The target was a MerR family transcriptional regulator from Bacteroidota. The site addressed by the binder, an antibody Fv, combined hydrophobic strand residues with polar and charged ones on nearby helices and loops.

Target sequence: MRDRVLVSVNEIMIHHQLDDTFINQVENYQLVSFVIKNSQKFIIADEMPRMEKIIRLHYDLDINMEGIEVIKNMLDRMEALQDEVRKLQNRLNIYE

Starting antibody: VH: EVQLVESGGGLVKPGGSLKLSCAASGFTISDYYMSWVRQTPEKRLEWVAMIELGEGETYYPDSVKGRFTISRDNAKNTLYLQMSSLRSEDTAMYYCARGPLSGLFEYWGQGTLVTVSA VL: DIQMTQSPASQSASLGESVTITCLASQTVSHSLAWYQQKPGKSPQLLIYAADFLADGVPSRFSGSGSGTKFSFKISSLQAEDFVSYYCQQRSSRPLTFGGGTKLEIK

This is the structural model for those sequences.
């Protein structure tokens, strides 16, 4: 078994007062990675910051799931660009 | 025991239509994400349709959108794929798939072969 | 659309060896990558999802790793039944896409 830290979806639902409809939509649009263990849903702990952002976008800013999917794609591209900048900065530091 | 049995494949001419069926047993199809995935003669796997839980929203890749329609009959516990305006590149083994998560294919049927040729 | 580039297309190996198969995604898929096995004449079977989570009943000699755009699938101590085809699949966004496959052949 992998040593990844898992966060129970039921615990997240209780803590953030979420319903099954929201969780099903997050899962249907594949906004975070779910894992199933003993017929229960979990989120990998490193995906919790993304889950927190999705909760805020939906409940605080009233953005529908189609809009959140667009934002997810933009965030994914930002992460890719940030990784590329980090790689380039590391290569420049070699020339010091 | 979870089983998925596809049927309705066959030989069809370009521009023709065909309706595939997937009879499900051991579970209720409306409780799961149901999909059609095809495998070409070159052994490439391609997702072609999905129907979600609840009200049953449907999703398709651009290659089949407007030509293929996924549907289910909950009373018969059966999934369908209505194919129209068929092309030679639609020739493939068509699999019915069930997943506990959207886009994850845990159970697959045996497949039904569709051949589109003049 | 996210393209999945799987390599190698084929691999020869002997019983008891280890092999590694790679998938590259054209944009990040985070951890949303699955691996399937397909025996000749059969439908695919799920082995791994969420990059490194073994599906129920899958032997521990199978493992996955990676996140973002680069993923690896490893079989340790190859058994006779392992010399079949393998596919990666991303489920981060629609359309769902698969790698081109890897056929594993016995030397």
């Amino acid at each position: 078994m992998r040593d990844r830290v898992l966060v129970s979806v039921n615990e997240i639902m209780i803590h953030h007062q979420l319903d099954d409809t929201f969780i099903n939509q997050v899962e249907n649009y594949q906004l975070v990675s779910f894992v199933i263990k003993n017929s229960q849903k979990f989120i990998i702990a490193d995906e919790m910051p993304r889950m927190e952002k999705i909760i805020r976008l939906h409940y605080d800013l009233d953005i529908n799931m189609e809009g959140i999917e667009v934002i997810k794609n933009m965030l994914d591209r930002m992460e890719a660009l940030q990784d590329e900048v980090r790689k380039l900065q590391n290569r420049l530091n070699i020339y010091e | 025991e979870v089983q998925l049995v596809e049927s309705g494949g066959g030989l069809v001419k370009p521009g023709g239509s065909l309706k595939l069926s997937c009879a499900a047993s051991g579970f209720t199809i409306s409780d799961y994400y149901m999909s059609w995935v095809r495998q070409t003669p070159e052994k490439r796997l391609e997702w072609v349709a999905m129907i979600e839980l609840g009200e049953g929203e449907t999703y398709y890749p651009d290659s089949v959108k407007g030509r293929f329609t996924i549907s289910r009959d909950n009373a018969k516990n059966t999934l369908y794929l209505q194919m129209s305006s068929l092309r030679s590149e639609d020739t493939a083994m068509y699999y019915c798939a069930r997943g506990p998560l959207s886009g994850l294919f845990e159970y697959w049927g045996q497949g039904t072969l569709v051949t589109v040729s003049a | 659309d996210i393209q999945m580039t799987q390599s190698p297309a084929s691999q020869s190996a002997s019983l008891g060896e280890s092999v590694t198969i790679t998938c590259l995604a054209s944009q990040t898929v985070s951890h949303s990558l699955a691996w399937y096995q397909q025996k000749p004449g059969k439908s695919p079977q799920l082995l791994i999802y969420a990059a490194d989570f073994l599906a129920d009943g899958v032997p521990s000699r199978f493992s996955g790793s990676g996140s973002g755009t680069k993923f690896s699938f490893k079989i340790s101590s190859l058994q006779a039944e392992d010399f079949v085809s393998y596919y990666c699949q991303q489920r981060s966004s629609r359309p769902l896409t698969f790698g081109g496959g890897t056929k594993l052949e016995i030397k």

All structures and binding outcomes here were computational predictions, never measured in an experiment. Numbering runs sequentially along each chain, not by an antibody scheme. Antibody residues are marked heavy or light, and unmarked residues belong to the target. Each mutant was built on and compared with the parent, the best design so far.

The first mutant changed light S to L at position 32 and light D to E at position 52. The serine had hydrogen-bonded to S33, while the aspartate lay against R2 and formed a salt bridge with R4. The modelled interaction got much weaker. No reliable pose emerged, so crowding by either longer side chain was only a possibility.

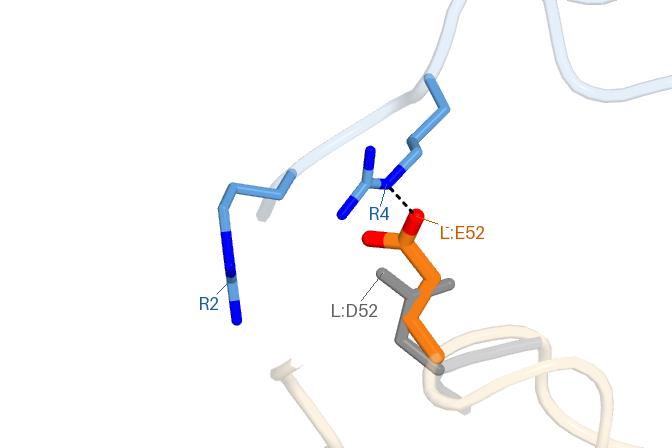
Light D to E at position 52 near R2 and R4, with the old side chain gray, the new one orange and target residues blue. In every panel, a dashed line is a polar contact in that particular model; the discussion ignores those that don't recur across predictions.

Next came heavy L to I at position 101 and light A to D at position 50. The leucine had rested against E27, F34 and I36, and the alanine grazed V35 and I44. The predicted effect was strongly negative. The pose was uncertain, but altered branching or a charge beside hydrophobic residues could have spoiled the fit.

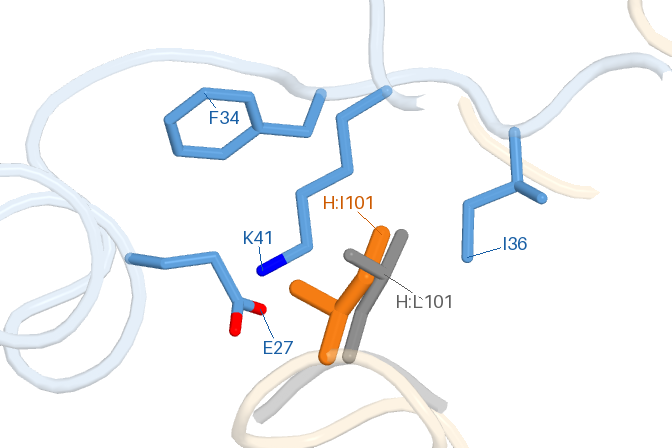
Heavy L to I at position 101, overlaid on the parent's pose, with E27, F34 and I36.

Light A to S at position 50, beside V35 and I44, was paired with light R to D at position 91, where arginine had formed a salt bridge with E27. This was expected to hurt. The antibody could not be placed reliably, though repulsion between the aspartate and E27 was one plausible cause.

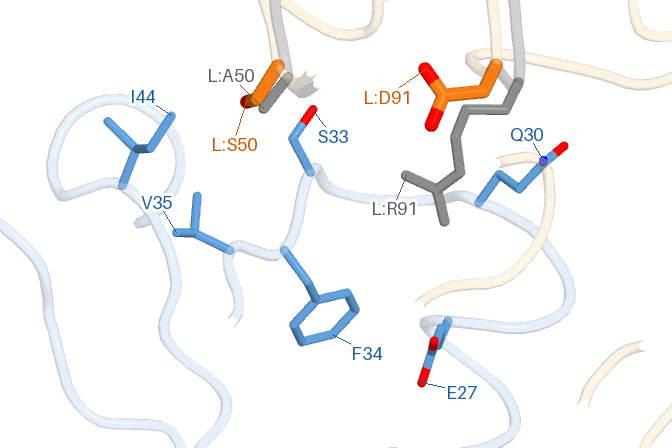
Light A to S at position 50 and R to D at position 91, with E27, Q30, V35 and I44.

Light R to Y at position 91 replaced the same partner of E27. The modelled interaction got stronger, and this mutant became the parent. The tyrosine only brushed Q30, while light H31 gained packing against E47. The salt bridge seemed dispensable, but the contacts did not clearly explain the gain.

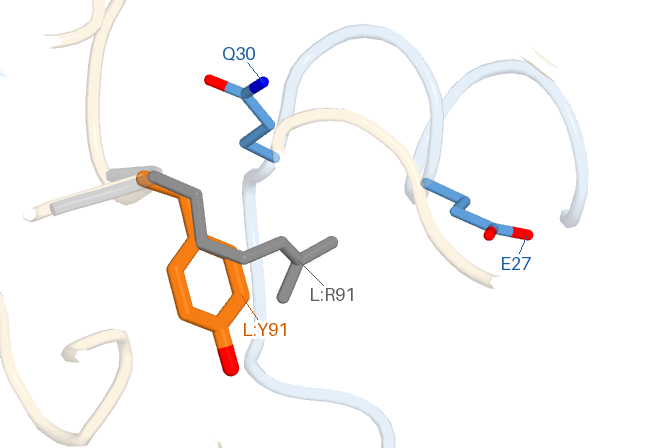
Light R to Y at position 91, with E27 and Q30.

Heavy L to T at position 53 came with light D to Q at position 52. The leucine had skimmed N24, and the aspartate paired with R4. The predicted effect was very negative, leaving no dependable pose. Losing the charge opposite R4 was a likely contributor, although it was not isolated.

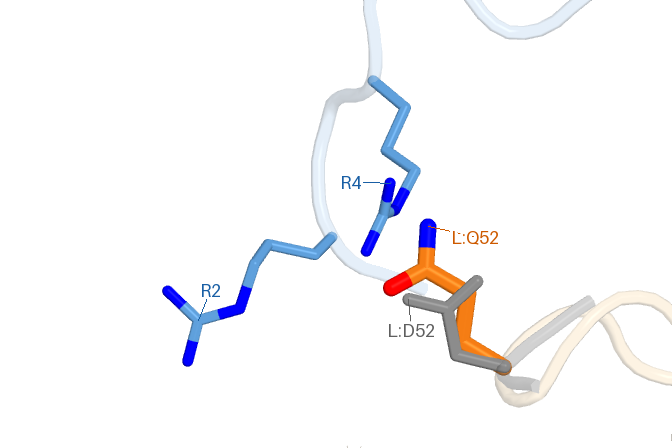
Light D to Q at position 52, overlaid on the parent's pose, with R2 and R4.

Light S to L at position 32 then appeared alone, replacing a residue bonded to S33 through both side chain and backbone. The modelled interaction became far weaker. Leucine lay against Q30 and S33 without either hydrogen bond, and light H31 lost packing against I44 and E47. This spot apparently suited a small polar residue.

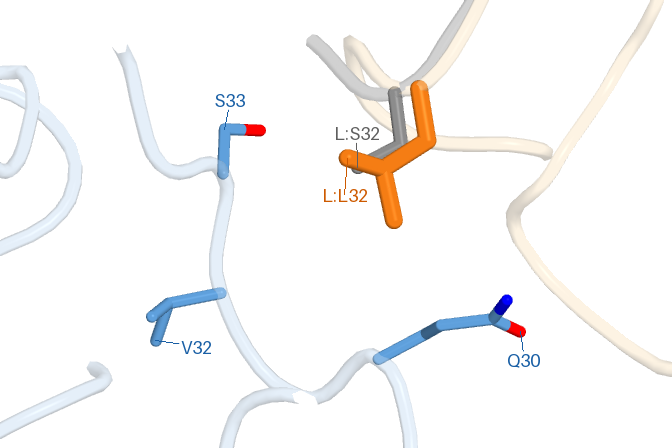
Light S to L at position 32, with Q30, V32 and S33.

Heavy E to Q at position 52 and light S to R at position 30 altered hydrogen-bond partners of N28 and E47, respectively. The pair was expected to help, and both were kept. Glutamine preserved the N28 bond, while arginine reached the Q30 backbone and formed salt bridges with E47 and D76. That reach may have outweighed repulsion from nearby R50, though neither change was tested alone.

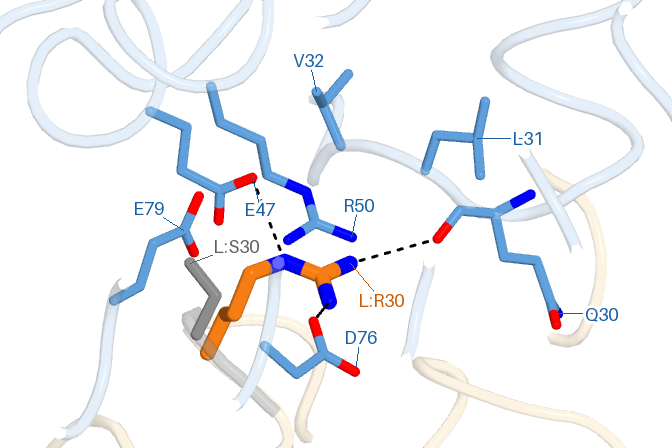
Light S to R at position 30, with Q30, E47, R50 and D76.

Another mutant combined light S to P at position 32 with light Y to F at position 91. The serine had bonded to S33, and the tyrosine's backbone to Q30. The predicted effect was sharply negative. Both replacements made only faint contact, and light R30 lost its Q30 bond. Proline, lacking both a hydroxyl and a backbone NH, may have disrupted this network.

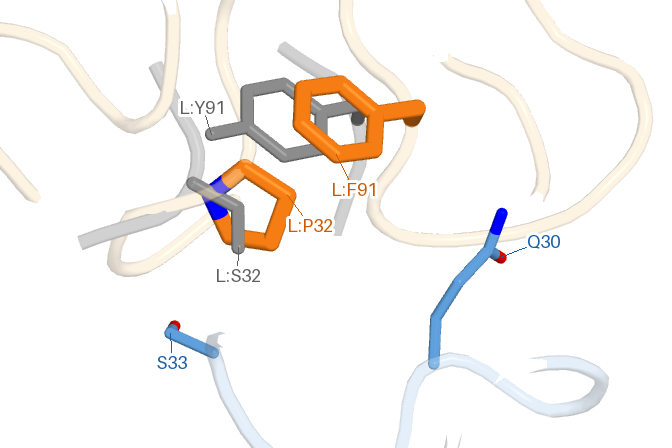
Light S to P at position 32 and Y to F at position 91, with Q30 and S33.

Light Y to H at position 49 changed a framework residue that leaned on V35 and hydrogen-bonded to the I36 backbone. The modelled interaction was about the same, so the parent stayed. Histidine kept both contacts and also packed against I36, suggesting that either polar ring could serve.

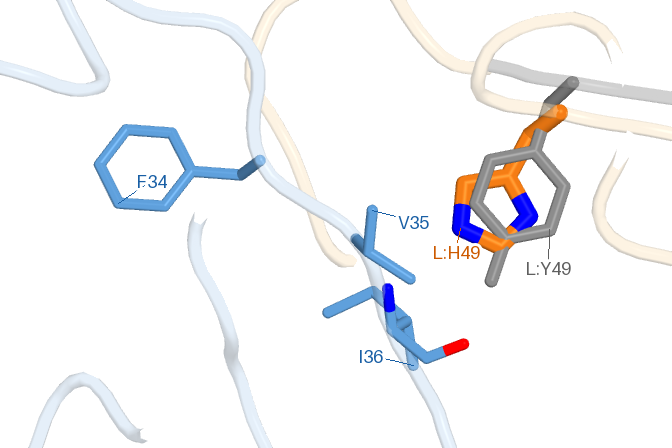
Light Y to H at position 49, with F34, V35 and I36.

Light H to Y at position 31 accompanied light R to N at position 94. The histidine had bonded to R4 and touched I44 and E47, while the arginine engaged the N28 backbone and E69. The predicted effect was positive, and both changes entered the parent. Tyrosine spread across R4, I44, D46 and E47, hydrogen-bonding to D46, and asparagine bonded to Q30. Heavy-chain bonds to N28 also rearranged, so the gain had several possible sources.

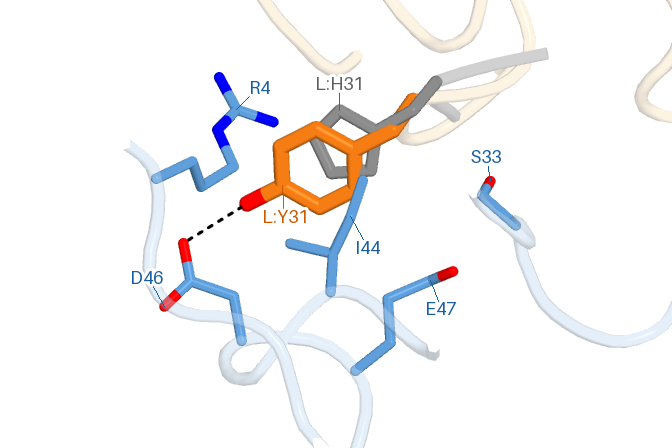
Light H to Y at position 31, with R4, I44, D46 and E47.

Light Y to R at position 49 replaced the ring contacting V35 and the I36 backbone. This was expected to hurt badly. Arginine retained the backbone bond but lost the V35 packing, suggesting that a flexible, charged side chain was a poor substitute on this hydrophobic surface.

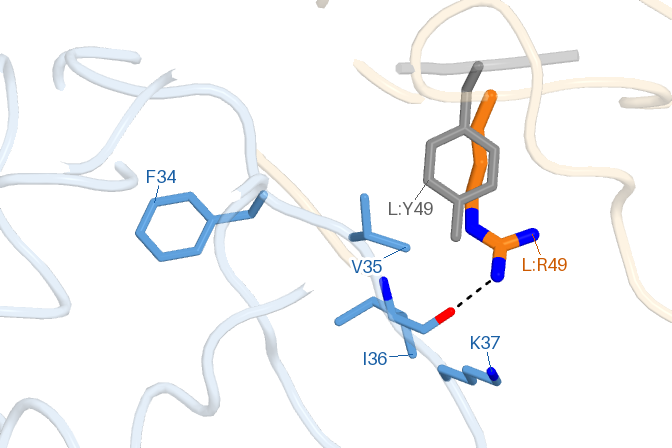
Light Y to R at position 49, with V35, I36 and K37.

Light T to V at position 28 and light S to H at position 93 changed residues in glancing contact, the former with D76 and the latter with Q30 and K72. The predicted effect was roughly neutral, and neither was kept. Valine met E79 and A80, and histidine bonded to N73 and D76. Lost heavy-chain packing against E27 may have offset these additions.

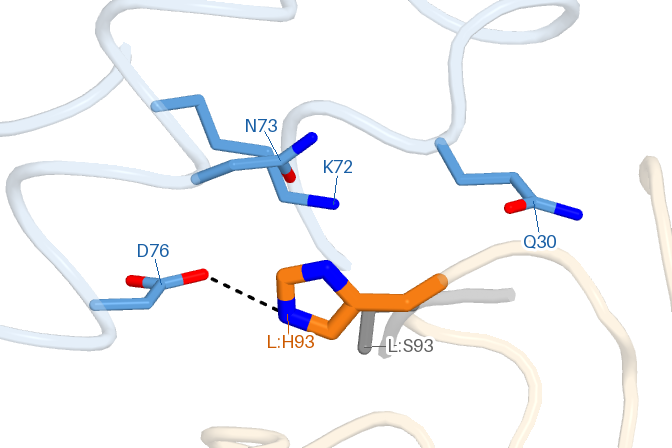
Light S to H at position 93, with K72, N73 and D76.

Light R to G at position 30 was joined by light L to P at position 96. The arginine had engaged E47, R50 and the backbones of Q30 and L31, whereas the leucine just reached Q30. The modelled interaction got weaker. Glycine made little contact and proline none consistently, so losing the long side chain at light position 30 was a plausible cause.

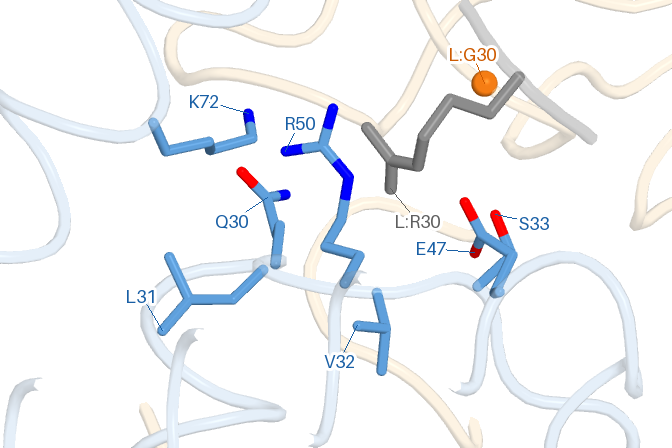
Light R to G at position 30, with Q30, L31, E47 and R50.

Heavy G to A at position 103, at the fringe of Q30, came with light Y to F at position 31, whose ring had spanned R4, I44, D46 and E47. Together they were expected to hurt. Alanine remained marginal, while phenylalanine lost the D46 bond and R4 packing. The missing hydroxyl may have mattered, but so might reduced flexibility in the heavy loop.

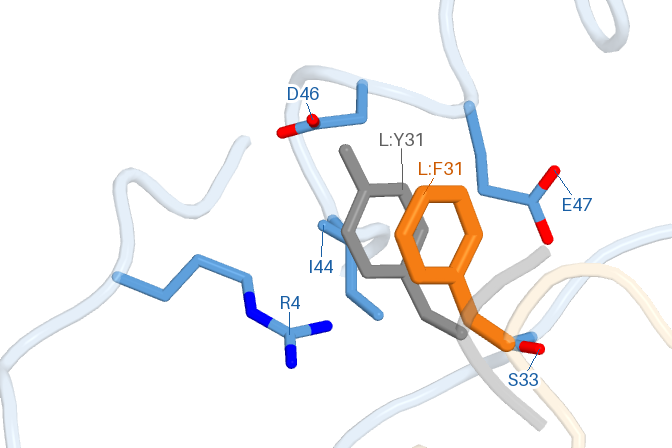
Light Y to F at position 31, with R4, I44, D46 and E47.

Light R to Y at position 30 exchanged the residue linking E47, R50 and the Q30 and L31 backbones. The modelled interaction hardly shifted, and arginine stayed. Tyrosine rested against R50 and bonded to D76, implying that a large polar residue could work without a positive charge.

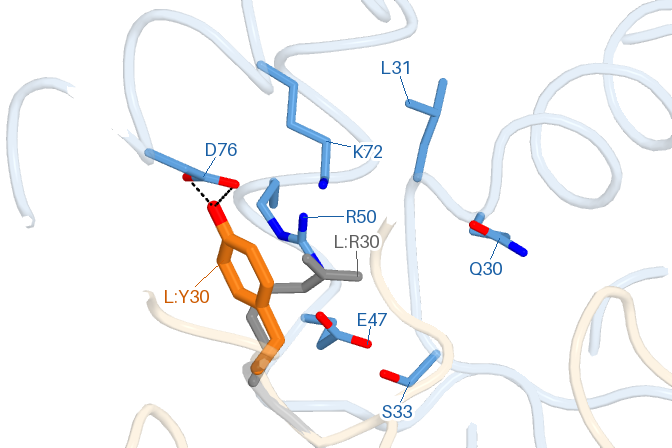
Light R to Y at position 30, with E47, R50 and D76.

Heavy S to H at position 102 was combined with light N to K at position 94. Both old residues had bonded to Q30, and the serine also to the N28 backbone. The predicted effect was negative. Both replacements bonded to N28 and Q30, and histidine also to E27, but heavy Y33, Q52 and L53 all lost bonds to N28. The added bulk perhaps displaced a better arrangement.

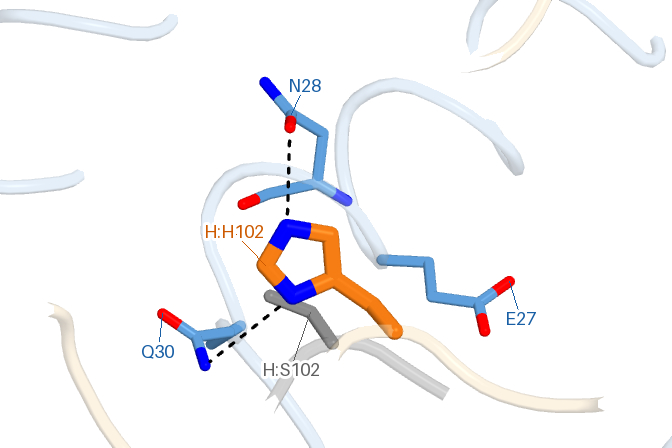
Heavy S to H at position 102, with E27, N28 and Q30.

Heavy E to K at position 57 and heavy P to M at position 100 replaced residues that grazed Y29 and sat against I36, respectively. They were expected to make little difference and were not retained. The new residues made the same contacts, which probably explained the tolerance.

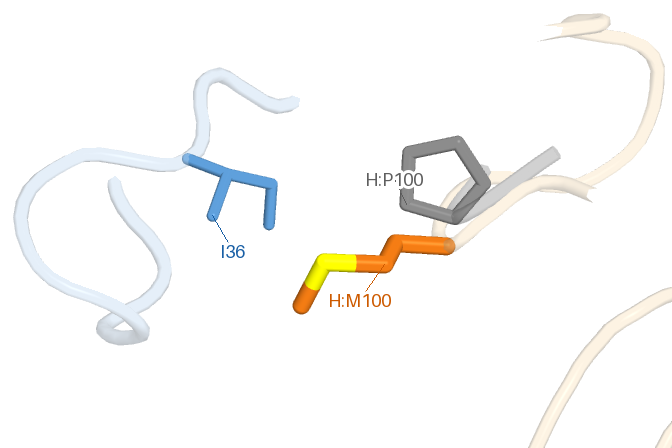
Heavy P to M at position 100, with I36.

The best design overall carried heavy E to Q at position 52 and four light changes: S to R at position 30, H to Y at position 31, R to Y at position 91 and R to N at position 94. Its modelled interaction was much stronger than the starting antibody's, with a confidently predicted interface.

Final antibody: VH: EVQLVESGGGLVKPGGSLKLSCAASGFTISDYYMSWVRQTPEKRLEWVAMIQLGEGETYYPDSVKGRFTISRDNAKNTLYLQMSSLRSEDTAMYYCARGPLSGLFEYWGQGTLVTVSA VL: DIQMTQSPASQSASLGESVTITCLASQTVRYSLAWYQQKPGKSPQLLIYAADFLADGVPSRFSGSGSGTKFSFKISSLQAEDFVSYYCQQYSSNPLTFGGGTKLEIK

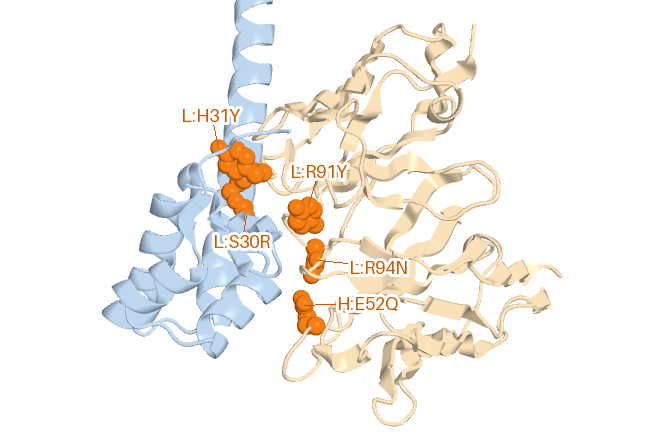
The final complex, with the target pale blue, the antibody pale orange and side chains differing from the start as orange spheres.

For this target, the predictions favored a small hydrogen-bonding serine at light 32 opposite S33, a polar ring at light 49 against V35, and tyrosine over arginine at light 91. At light 30, a large polar residue, arginine or tyrosine, suited the charged patch around R50.

Paired changes gave less certain support for light Y31 bonding to D46, light D52 facing R4, heavy L101 against F34 and I36, and compact polar residues at heavy 102 and light 94 near N28 and Q30. The predictions argued against leucine at light 32, arginine at light 49 and, more tentatively, proline at light 32 or acids at light 50 and 91. They did not reward extra contacts that came at the expense of the heavy chain's hold on E27 and N28.